Scientist: The target is a cupin domain-containing protein from Microbacterium, with this sequence: MSDYKITELGPVDEWHALEGGKGMTGKVFVDGLVESRNAGLSINGLAAGHSSPFWHKHARIEEIYVFLGGEGRMALGDDVVDVTAGTTVRVAPDTMMAVHADADSPTDLRFICVRSAPTPLAEVGNDAEISQEPFPWS

The starting minibinder is: MKLLANYRQEDGKSFLDLRLYFEDDGTYVVTGIYFDPNKDPFWGFKYFDTKKDALKFAEKVLKEN

This is the structural model for those sequences.
Amino acid sequence: MSDYKITELGPVDEWHALEGGKGMTGKVFVDGLVESRNAGLSINGLAAGHSSPFWHKHARIEEIYVFLGGEGRMALGDDVVDVTAGTTVRVAPDTMMAVHADADSPTDLRFICVRSAPTPLAEVGNDAEISQEPFPWS
Amino acid sequence: MKLLANYRQEDGKSFLDLRLYFEDDGTYVVTGIYFDPNKDPFWGFKYFDTKKDALKFAEKVLKEN
Repeated sequence: MSDYKITELGPVDEWHALEGGKGMTGKVFVDGLVESRNAGLSINGLAAGHSSPFWHKHARIEEIYVFLGGEGRMALGDDVVDVTAGTTVRVAPDTMMAVHADADSPTDLRFICVRSAPTPLAEVGNDAEISQEPFPWS
Repeated sequence: MKLLANYRQEDGKSFLDLRLYFEDDGTYVVTGIYFDPNKDPFWGFKYFDTKKDALKFAEKVLKEN
């Protein structure tokens, strides 16, 4: 018997309206919806002019960001880079980062974040450290 | 965008941080962070036409946390 789990997120251009928790939108943990054991996956949308609410870094988790639409930027340690549809960024552990949708972005900044580690993510738990220090674009 | 209020609840190492903003287009937005050292951090947004409804929502989230 095959072991798989299917969920339906709907059209990509409507992902910004999906609720991910506490009655809010913007981030949805898809890995929970499909019962992933080894990889984390979230879908994300930031309205134009908005930032992720915090800086964060992981002690052991590597993140891969794939941008699907909109215009924005990403802070990666001391660097700031532009991001748009097709931009793909690997963020190594211990890299403080944040994301911003440009005020003049034509759509929300849409992206997928994949999380992985050398061990199953359930064994890693939450290895994030966050910071609410000012962003370089503020 | 103008920050109008910030609400924070802490319980041990976990916290919930809500912020209310007034947008240039005349809408209100509640942003939220939920940090739990045992779970991946969550964040989200909810938009409102009036300050009253935004405050009601923030109060509900704080009460239910």

All structures and binding effects here are computed predictions rather than laboratory measurements.

Is the candidate with binder mutations Pro37Ala and Asp40Glu a poorer binder than the starting design?

Colleague: No, it is predicted to bind better and becomes the running best. In the binder's loop, Glu40 keeps aspartate's packing against target Phe29 and salt bridge with target Arg115, and adds a hydrogen bond to target His58, despite nearing the target's negative Glu63. Position 37 only grazes target Asn126 either way, so glutamate's longer reach is the likelier cause.

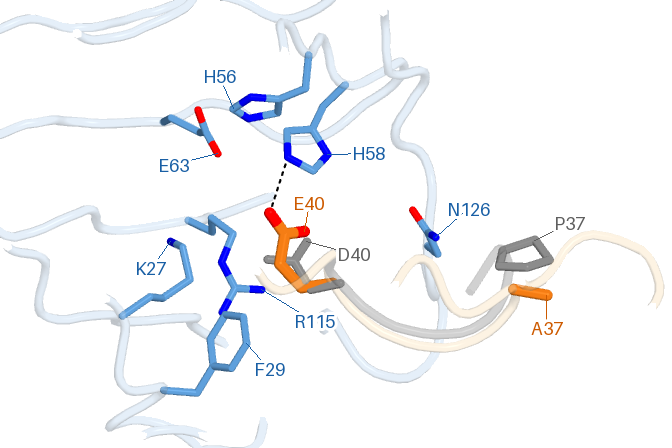
Asp40Glu and Pro37Ala are shown with old side chains gray, new ones orange, and target residues, including His58, Arg115 and Asn126, blue. Only one of the repeated predictions is pictured each time, with dashes for its possible hydrogen bonds; the discussion ignores those that don't recur across predictions.

Scientist: Does adding Arg19Lys, Ala37Pro and Phe42Ser make the binder hold on more tightly?

Colleague: Seemingly not; its predicted grip loosens, so the mutations are dropped. Binder Phe42 lies against target Gly20, Gly21, Lys27 and Phe29, while the small serine reaches only Phe29. Binder Lys46 also loses its salt bridge to target Glu19. Positions 19 and 37 remain marginal contacts, but no mutation can be blamed individually.

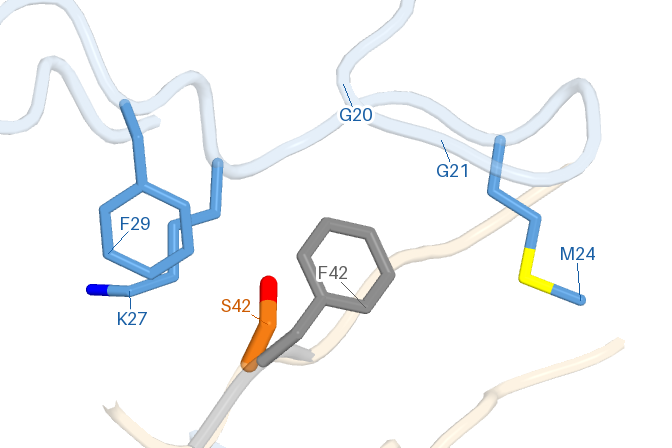
Phe42Ser is shown beside target Gly20, Gly21, Lys27 and Phe29.

Scientist: Does the candidate with Asp17Gln, Tyr34Phe and Phe42Ser lose or gain affinity relative to the running best?

Colleague: It gains predicted affinity, and all three mutations carry forward. Binder Gln17 hydrogen-bonds to target Gln132, which the shorter aspartate hardly reaches. Binder Phe34, lacking tyrosine's hydroxyl, keeps target Lys22 and adds the greasy target Met24. Ser42 gives up the same contacts as before, so the other mutations plausibly outweigh any cost it has.

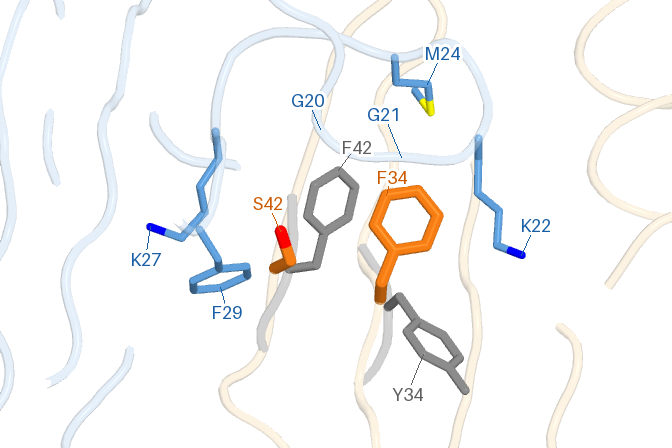
Phe42Ser and Tyr34Phe are shown with target Lys22, Met24 and Phe29.

Scientist: How would Ala37Pro with Tyr47Phe change the interaction?

Colleague: It likely wouldn't change it, according to the prediction, and the running best stays. Binder Phe47 settles against target His50, which tyrosine only brushes, and position 37 still just skims target Asn126. The extra packing brings no evident benefit.

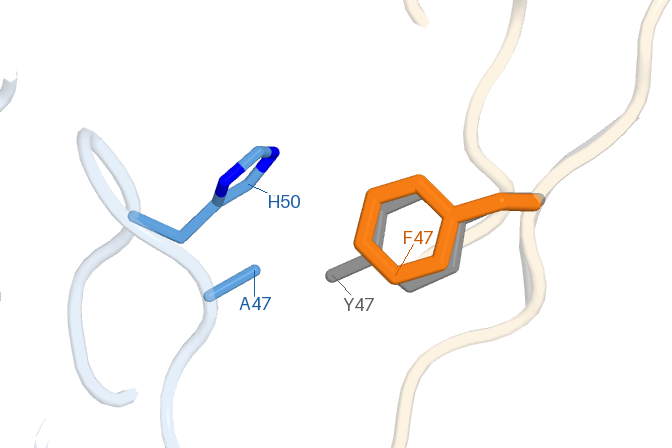
Tyr47Phe is shown near target Ala47 and His50.

Scientist: Is the candidate with Leu16Gln, Glu40Lys and Asn65Glu a poorer binder than the running best?

Colleague: Yes, a far poorer one in the prediction, and it is set aside. Binder Lys40 puts a positive charge beside target Arg115, losing both that salt bridge and the hydrogen bond to target His58. Gln16 largely loses leucine's contact with target Lys22. Glu65 turns a hydrogen bond with that lysine into a salt bridge, apparently too little to offset the losses and likely repulsion.

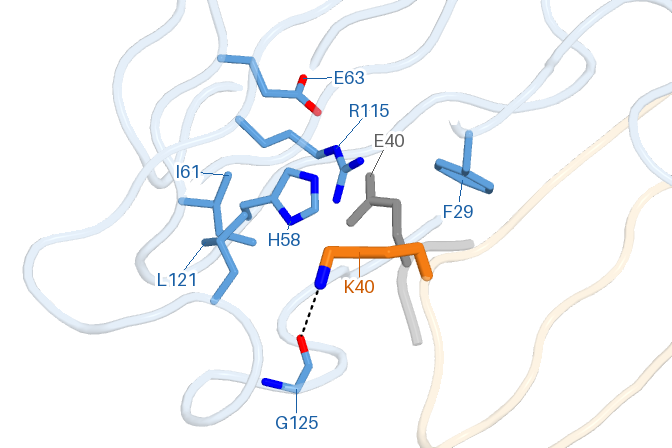
Glu40Lys is shown among target Phe29, His58, Glu63 and Arg115.

Scientist: Does the candidate with Arg19Lys and Phe35Tyr hold the target more tightly?

Colleague: Seemingly not; its modelled grip stays similar, and neither mutation is kept. Binder Tyr35 retains the ring's contact with target Ile130 and adds hydrogen bonds to target Asn126 and the backbone of target Ala128. Lys19 gains one to target Gln132. Such bonds may do little more than replace bonds to water.

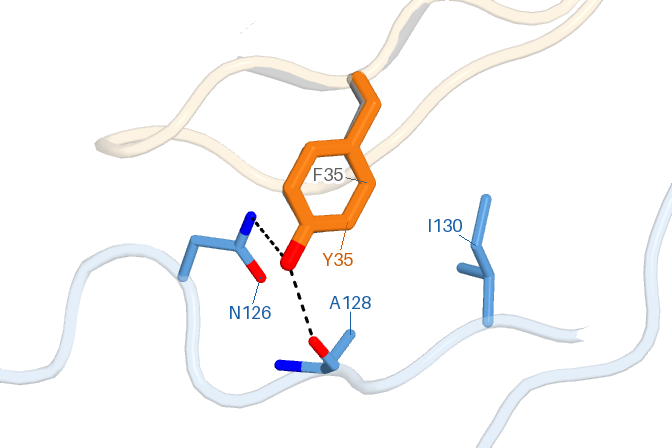
Phe35Tyr is shown with target Asn126, Ala128 and Ile130.

Scientist: Is affinity lost or gained with Gly32Asp and Phe57Glu?

Colleague: Much predicted affinity is lost, so the running best stands. Gly32, in the binder's third strand, sits at the edge of target Met24 and Pro53, while Phe57, on its helix, covers target Gly23 and Met24. The candidate cannot be placed reliably on the target, so its contacts are unknown. Acidic side chains may suit this nonpolar patch badly, or disturb the binder's fold.

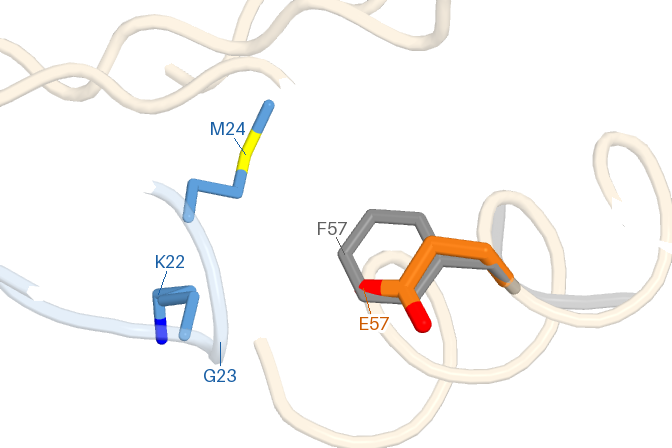
Phe57Glu is shown near target Lys22, Gly23 and Met24, with the candidate laid onto the earlier design's pose.

Scientist: How would Arg8Glu, Ile33Val and Phe34Arg change the interaction?

Colleague: They are predicted to weaken it greatly and are discarded. Binder Arg34 makes no lasting contact where phenylalanine rests on target Lys22 and Met24, perhaps because a positive charge fits poorly beside lysine and methionine. The shorter Val33 keeps target Pro53 and Phe54 but loses target Gln132, and position 8 loses its faint contact there too.

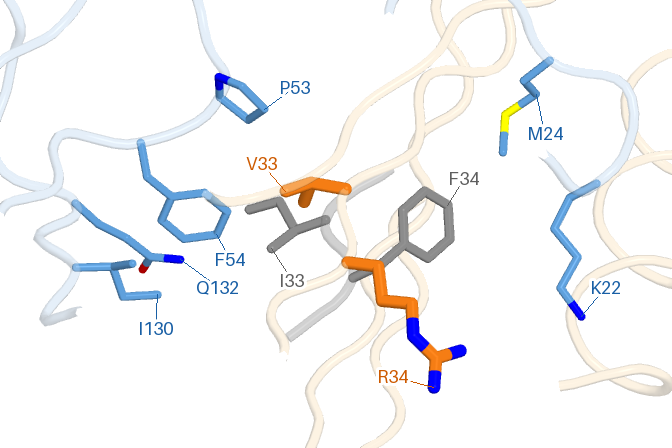
Ile33Val and Phe34Arg are shown with target Lys22, Met24, Pro53, Phe54 and Gln132.

Scientist: Do Arg19Lys, Tyr21Phe and Ser42Trp make a poorer binder?

Colleague: No, an equivalent one by prediction, so nothing carries forward. Binder Trp42 extends beyond target Phe29 to target Gly20, Gly21 and Lys22, but binder Leu16 and Val61 lose that lysine, possibly an even trade. Lys19 again hydrogen-bonds to target Gln132, and position 21 has no stable contact either way.

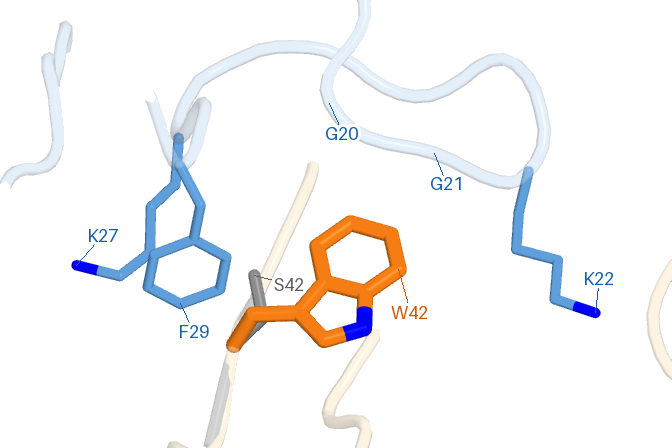
Ser42Trp is shown beside target Gly20, Gly21, Lys22 and Phe29.

Scientist: Do Leu18Lys and Ser42Pro tighten the hold?

Colleague: Seemingly not; the predicted grip loosens sharply, and both are dropped. Binder Leu18 grazes target Met24 and Ser42 touches target Phe29, but the candidate has no trustworthy bound arrangement to compare. Proline lacks a backbone amide hydrogen and could distort the fourth strand, while lysine could bring charge into a nonpolar spot.

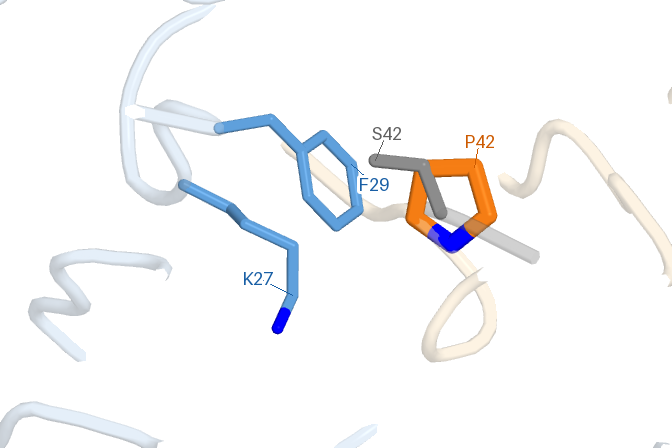
Ser42Pro is shown with target Lys27 and Phe29.

Scientist: Does the candidate with Ile33Leu and Trp43Thr lose or gain affinity?

Colleague: It loses a great deal of computed affinity and is not kept. Binder Trp43 spreads across target Gly26, Lys27, Leu46, Ser52, Pro53 and Phe54, whereas threonine reaches only Pro53. Leu33 also gives up target Gln132, though losing the broad indole ring probably matters more.

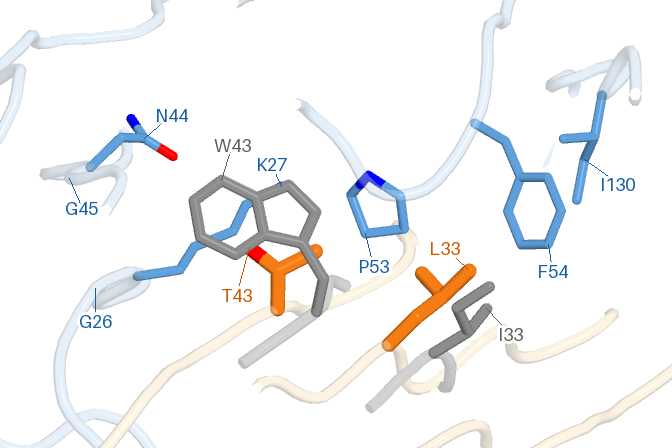
Trp43Thr and Ile33Leu are shown among target Gly26, Lys27, Pro53 and Phe54.

Scientist: What would Ser42Trp with Tyr47Phe do to the interaction?

Colleague: They would leave its predicted strength about the same, so the running best remains. Binder Trp42 covers much more than serine and hydrogen-bonds to the backbone of target Lys27, while Phe47 meets target His50. Again, binder Leu16 and Val61 lose target Lys22, suggesting that tryptophan gains contacts at their expense.

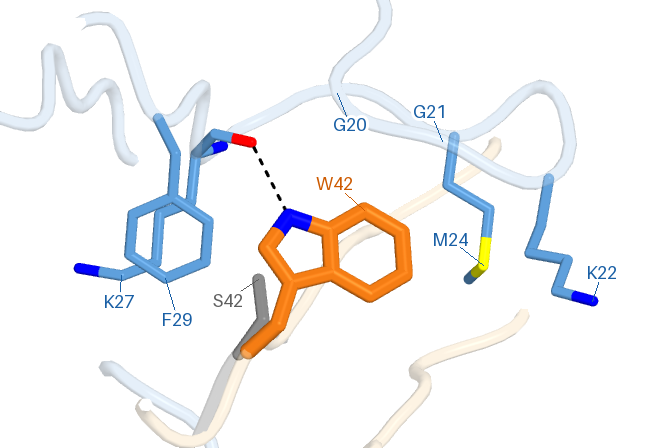
Ser42Trp is shown with target Lys22, Met24, Lys27 and Phe29.

Scientist: Is the candidate with Pro41Asp and Lys46Arg a poorer binder?

Colleague: Yes, it is predicted to be much poorer, and is set aside. The binder's loop residue Pro41 nestles against target Phe54, Asn126 and Ala128, while aspartate retains only Phe54. Arg46 gains a hydrogen bond to the backbone of target Gly23, but binder Phe15 and Ile33 lose packing. Proline's rigid ring may hold the loop in a shape that fits.

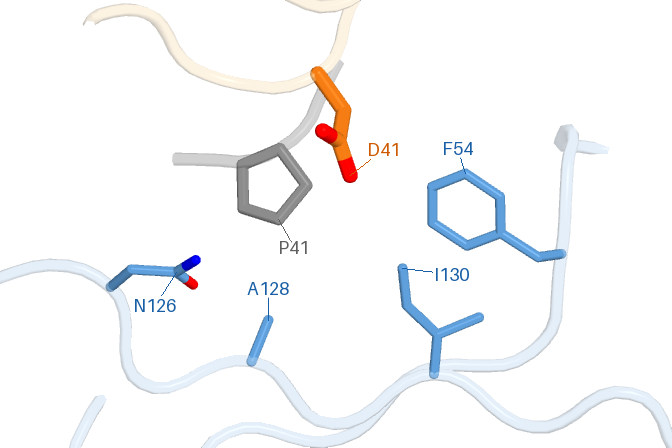
Pro41Asp is shown near target Phe54, Asn126, Ala128 and Ile130.

Scientist: Does the binder hold on more tightly with Pro41Ser, Phe45Met and Lys46Ser?

Colleague: Seemingly not; its computed grip is far looser, and none is kept. Binder Ser41 makes only glancing contacts in place of proline's packing. Met45 preserves the backbone hydrogen bonding to target Thr25 but loses the ring's contacts with target Leu46 and Pro53. Position 46 stays peripheral, so either of the other mutations, or both, could be responsible.

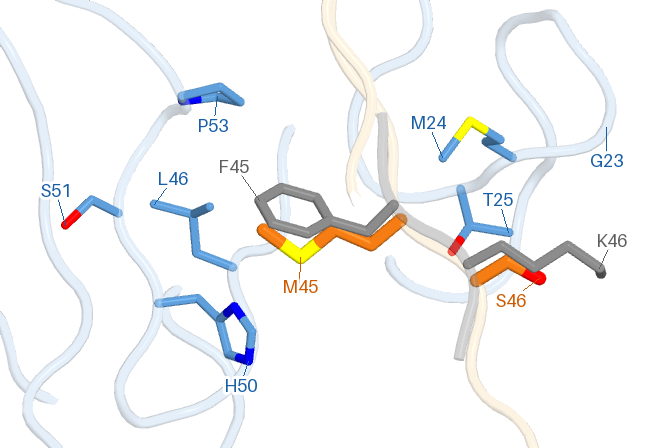
Phe45Met and Lys46Ser are shown with target Met24, Thr25, Leu46, His50 and Pro53.

Scientist: Do Arg19Leu, Val30Ile and Phe57Arg bring a loss or a gain of affinity?

Colleague: Neither is predicted, and the running best is unchanged. Binder Arg57 gives up phenylalanine's packing on target Gly23 and Met24, while Leu19 loses a slight contact with target Gln132. The larger Ile30 now rests against target Met24, and binder Lys46 forms a salt bridge with target Glu19, which may compensate.

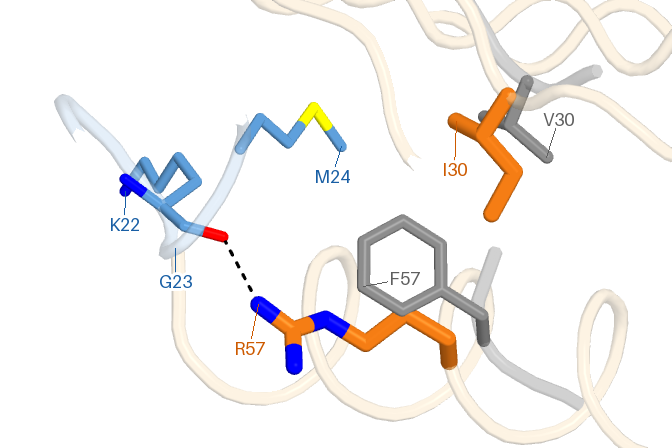
Phe57Arg and Val30Ile are shown beside target Lys22, Gly23 and Met24.

Scientist: How would Gln17Thr and Trp43Leu change the interaction?

Colleague: They would weaken it severely, the prediction says, so both are discarded. Binder Thr17 trades the hydrogen bond to target Gln132 for packing on target Phe54. Leu43 touches target Lys27, Phe29 and Pro53, a smaller patch than tryptophan covers, and the binder shifts. Being hydrophobic may not be enough at position 43.

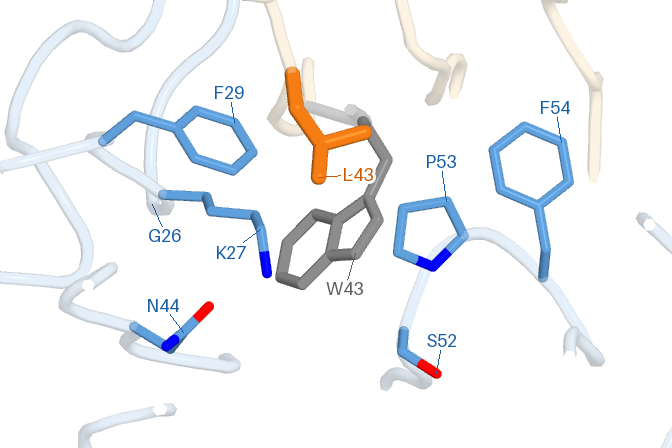
Trp43Leu is shown among target Lys27, Phe29, Pro53 and Phe54.

Scientist: Is the candidate with Pro41Tyr, Ser42Ile and Phe57Asp poorer than the running best?

Colleague: Yes, its expected binding is far poorer, and it is dropped. Of proline's partners, binder Tyr41 keeps only target Phe54. Ile42 moves from target Phe29 to target Gly21 and Lys22, and Asp57 loses steady contact altogether. The binder sits differently overall, which makes the causes hard to separate.

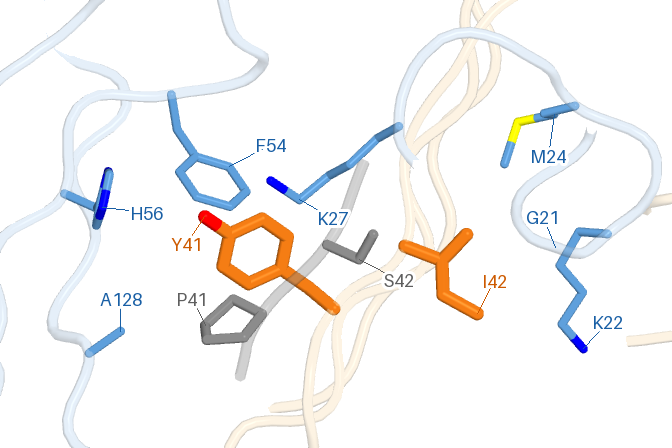
Pro41Tyr and Ser42Ile are shown with target Gly21, Lys22, Phe54 and Ala128.

Scientist: Does the candidate with Thr31Ile and Lys39Glu hold on more tightly?

Colleague: Seemingly yes; its predicted grip tightens, and both are kept. Binder Thr31 only brushes target Met24, whereas the nonpolar isoleucine packs against target Pro53. Position 39 keeps its backbone hydrogen bond to target Asn126. Binder Met1, Arg19 and Val30 also gain contacts with target His50, Gln132 and Met24, respectively. Better packing is a plausible cause, though the charge reversal may contribute.

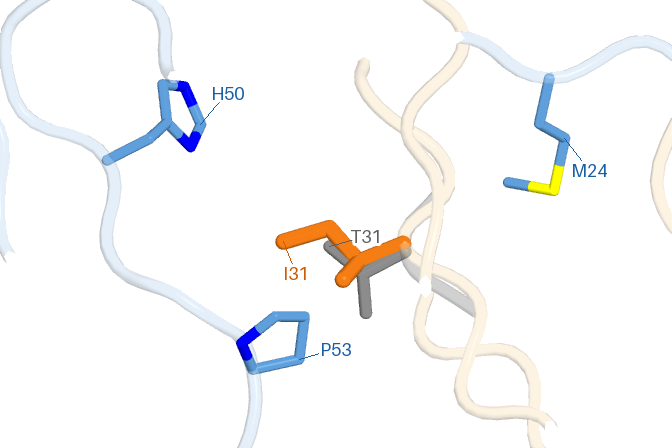
Thr31Ile is shown near target Met24, His50 and Pro53.

Scientist: Which design is best overall?

Colleague: That one, which is predicted to bind far better than the start. It carries Asp17Gln, Thr31Ile, Tyr34Phe, Pro37Ala, Lys39Glu, Asp40Glu and Phe42Ser, and its interface is modelled with confidence.

Its sequence is: MKLLANYRQEDGKSFLQLRLYFEDDGTYVVIGIFFDANEEPSWGFKYFDTKKDALKFAEKVLKEN

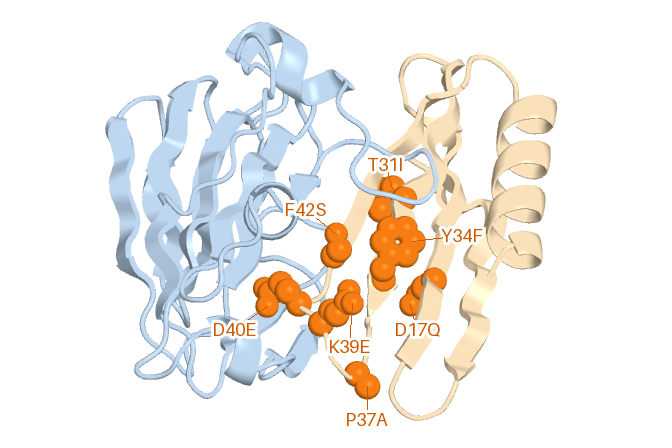
The whole final complex is shown with the target pale blue, the binder pale orange, and side chains that differ from the start as orange spheres.

Scientist: What does this target want from a binder?

Colleague: The predictions favor a largely nonpolar sheet with a few well-placed polar groups, though the mutations come in combinations, so individual roles are inferred. On the binder's fourth strand, they favor broad aromatics: Trp43 over target Leu46, Pro53 and Phe54, and Phe45 alongside, its backbone paired with target Thr25. On the third, they favor hydrophobic Ile31 and Ile33 against target Pro53, and Phe34 against target Lys22 and Met24. They also favor a rigid Pro41 in the loop, a long acidic Glu40 reaching target Arg115 and His58, and Gln17 bonding to target Gln132.

Binder position 42 accepts serine or tryptophan, and positions 35 and 47 accept phenylalanine or tyrosine, without clear reward for extra contacts. The predictions argue against shrinking Trp43, replacing Pro41, putting positive charge at 34 or 40, and putting acids at 57, although arginine is tolerated there alongside Ile30 and Leu19. Charges at 18 or 32 and proline at 42 also look worth avoiding, on less direct evidence.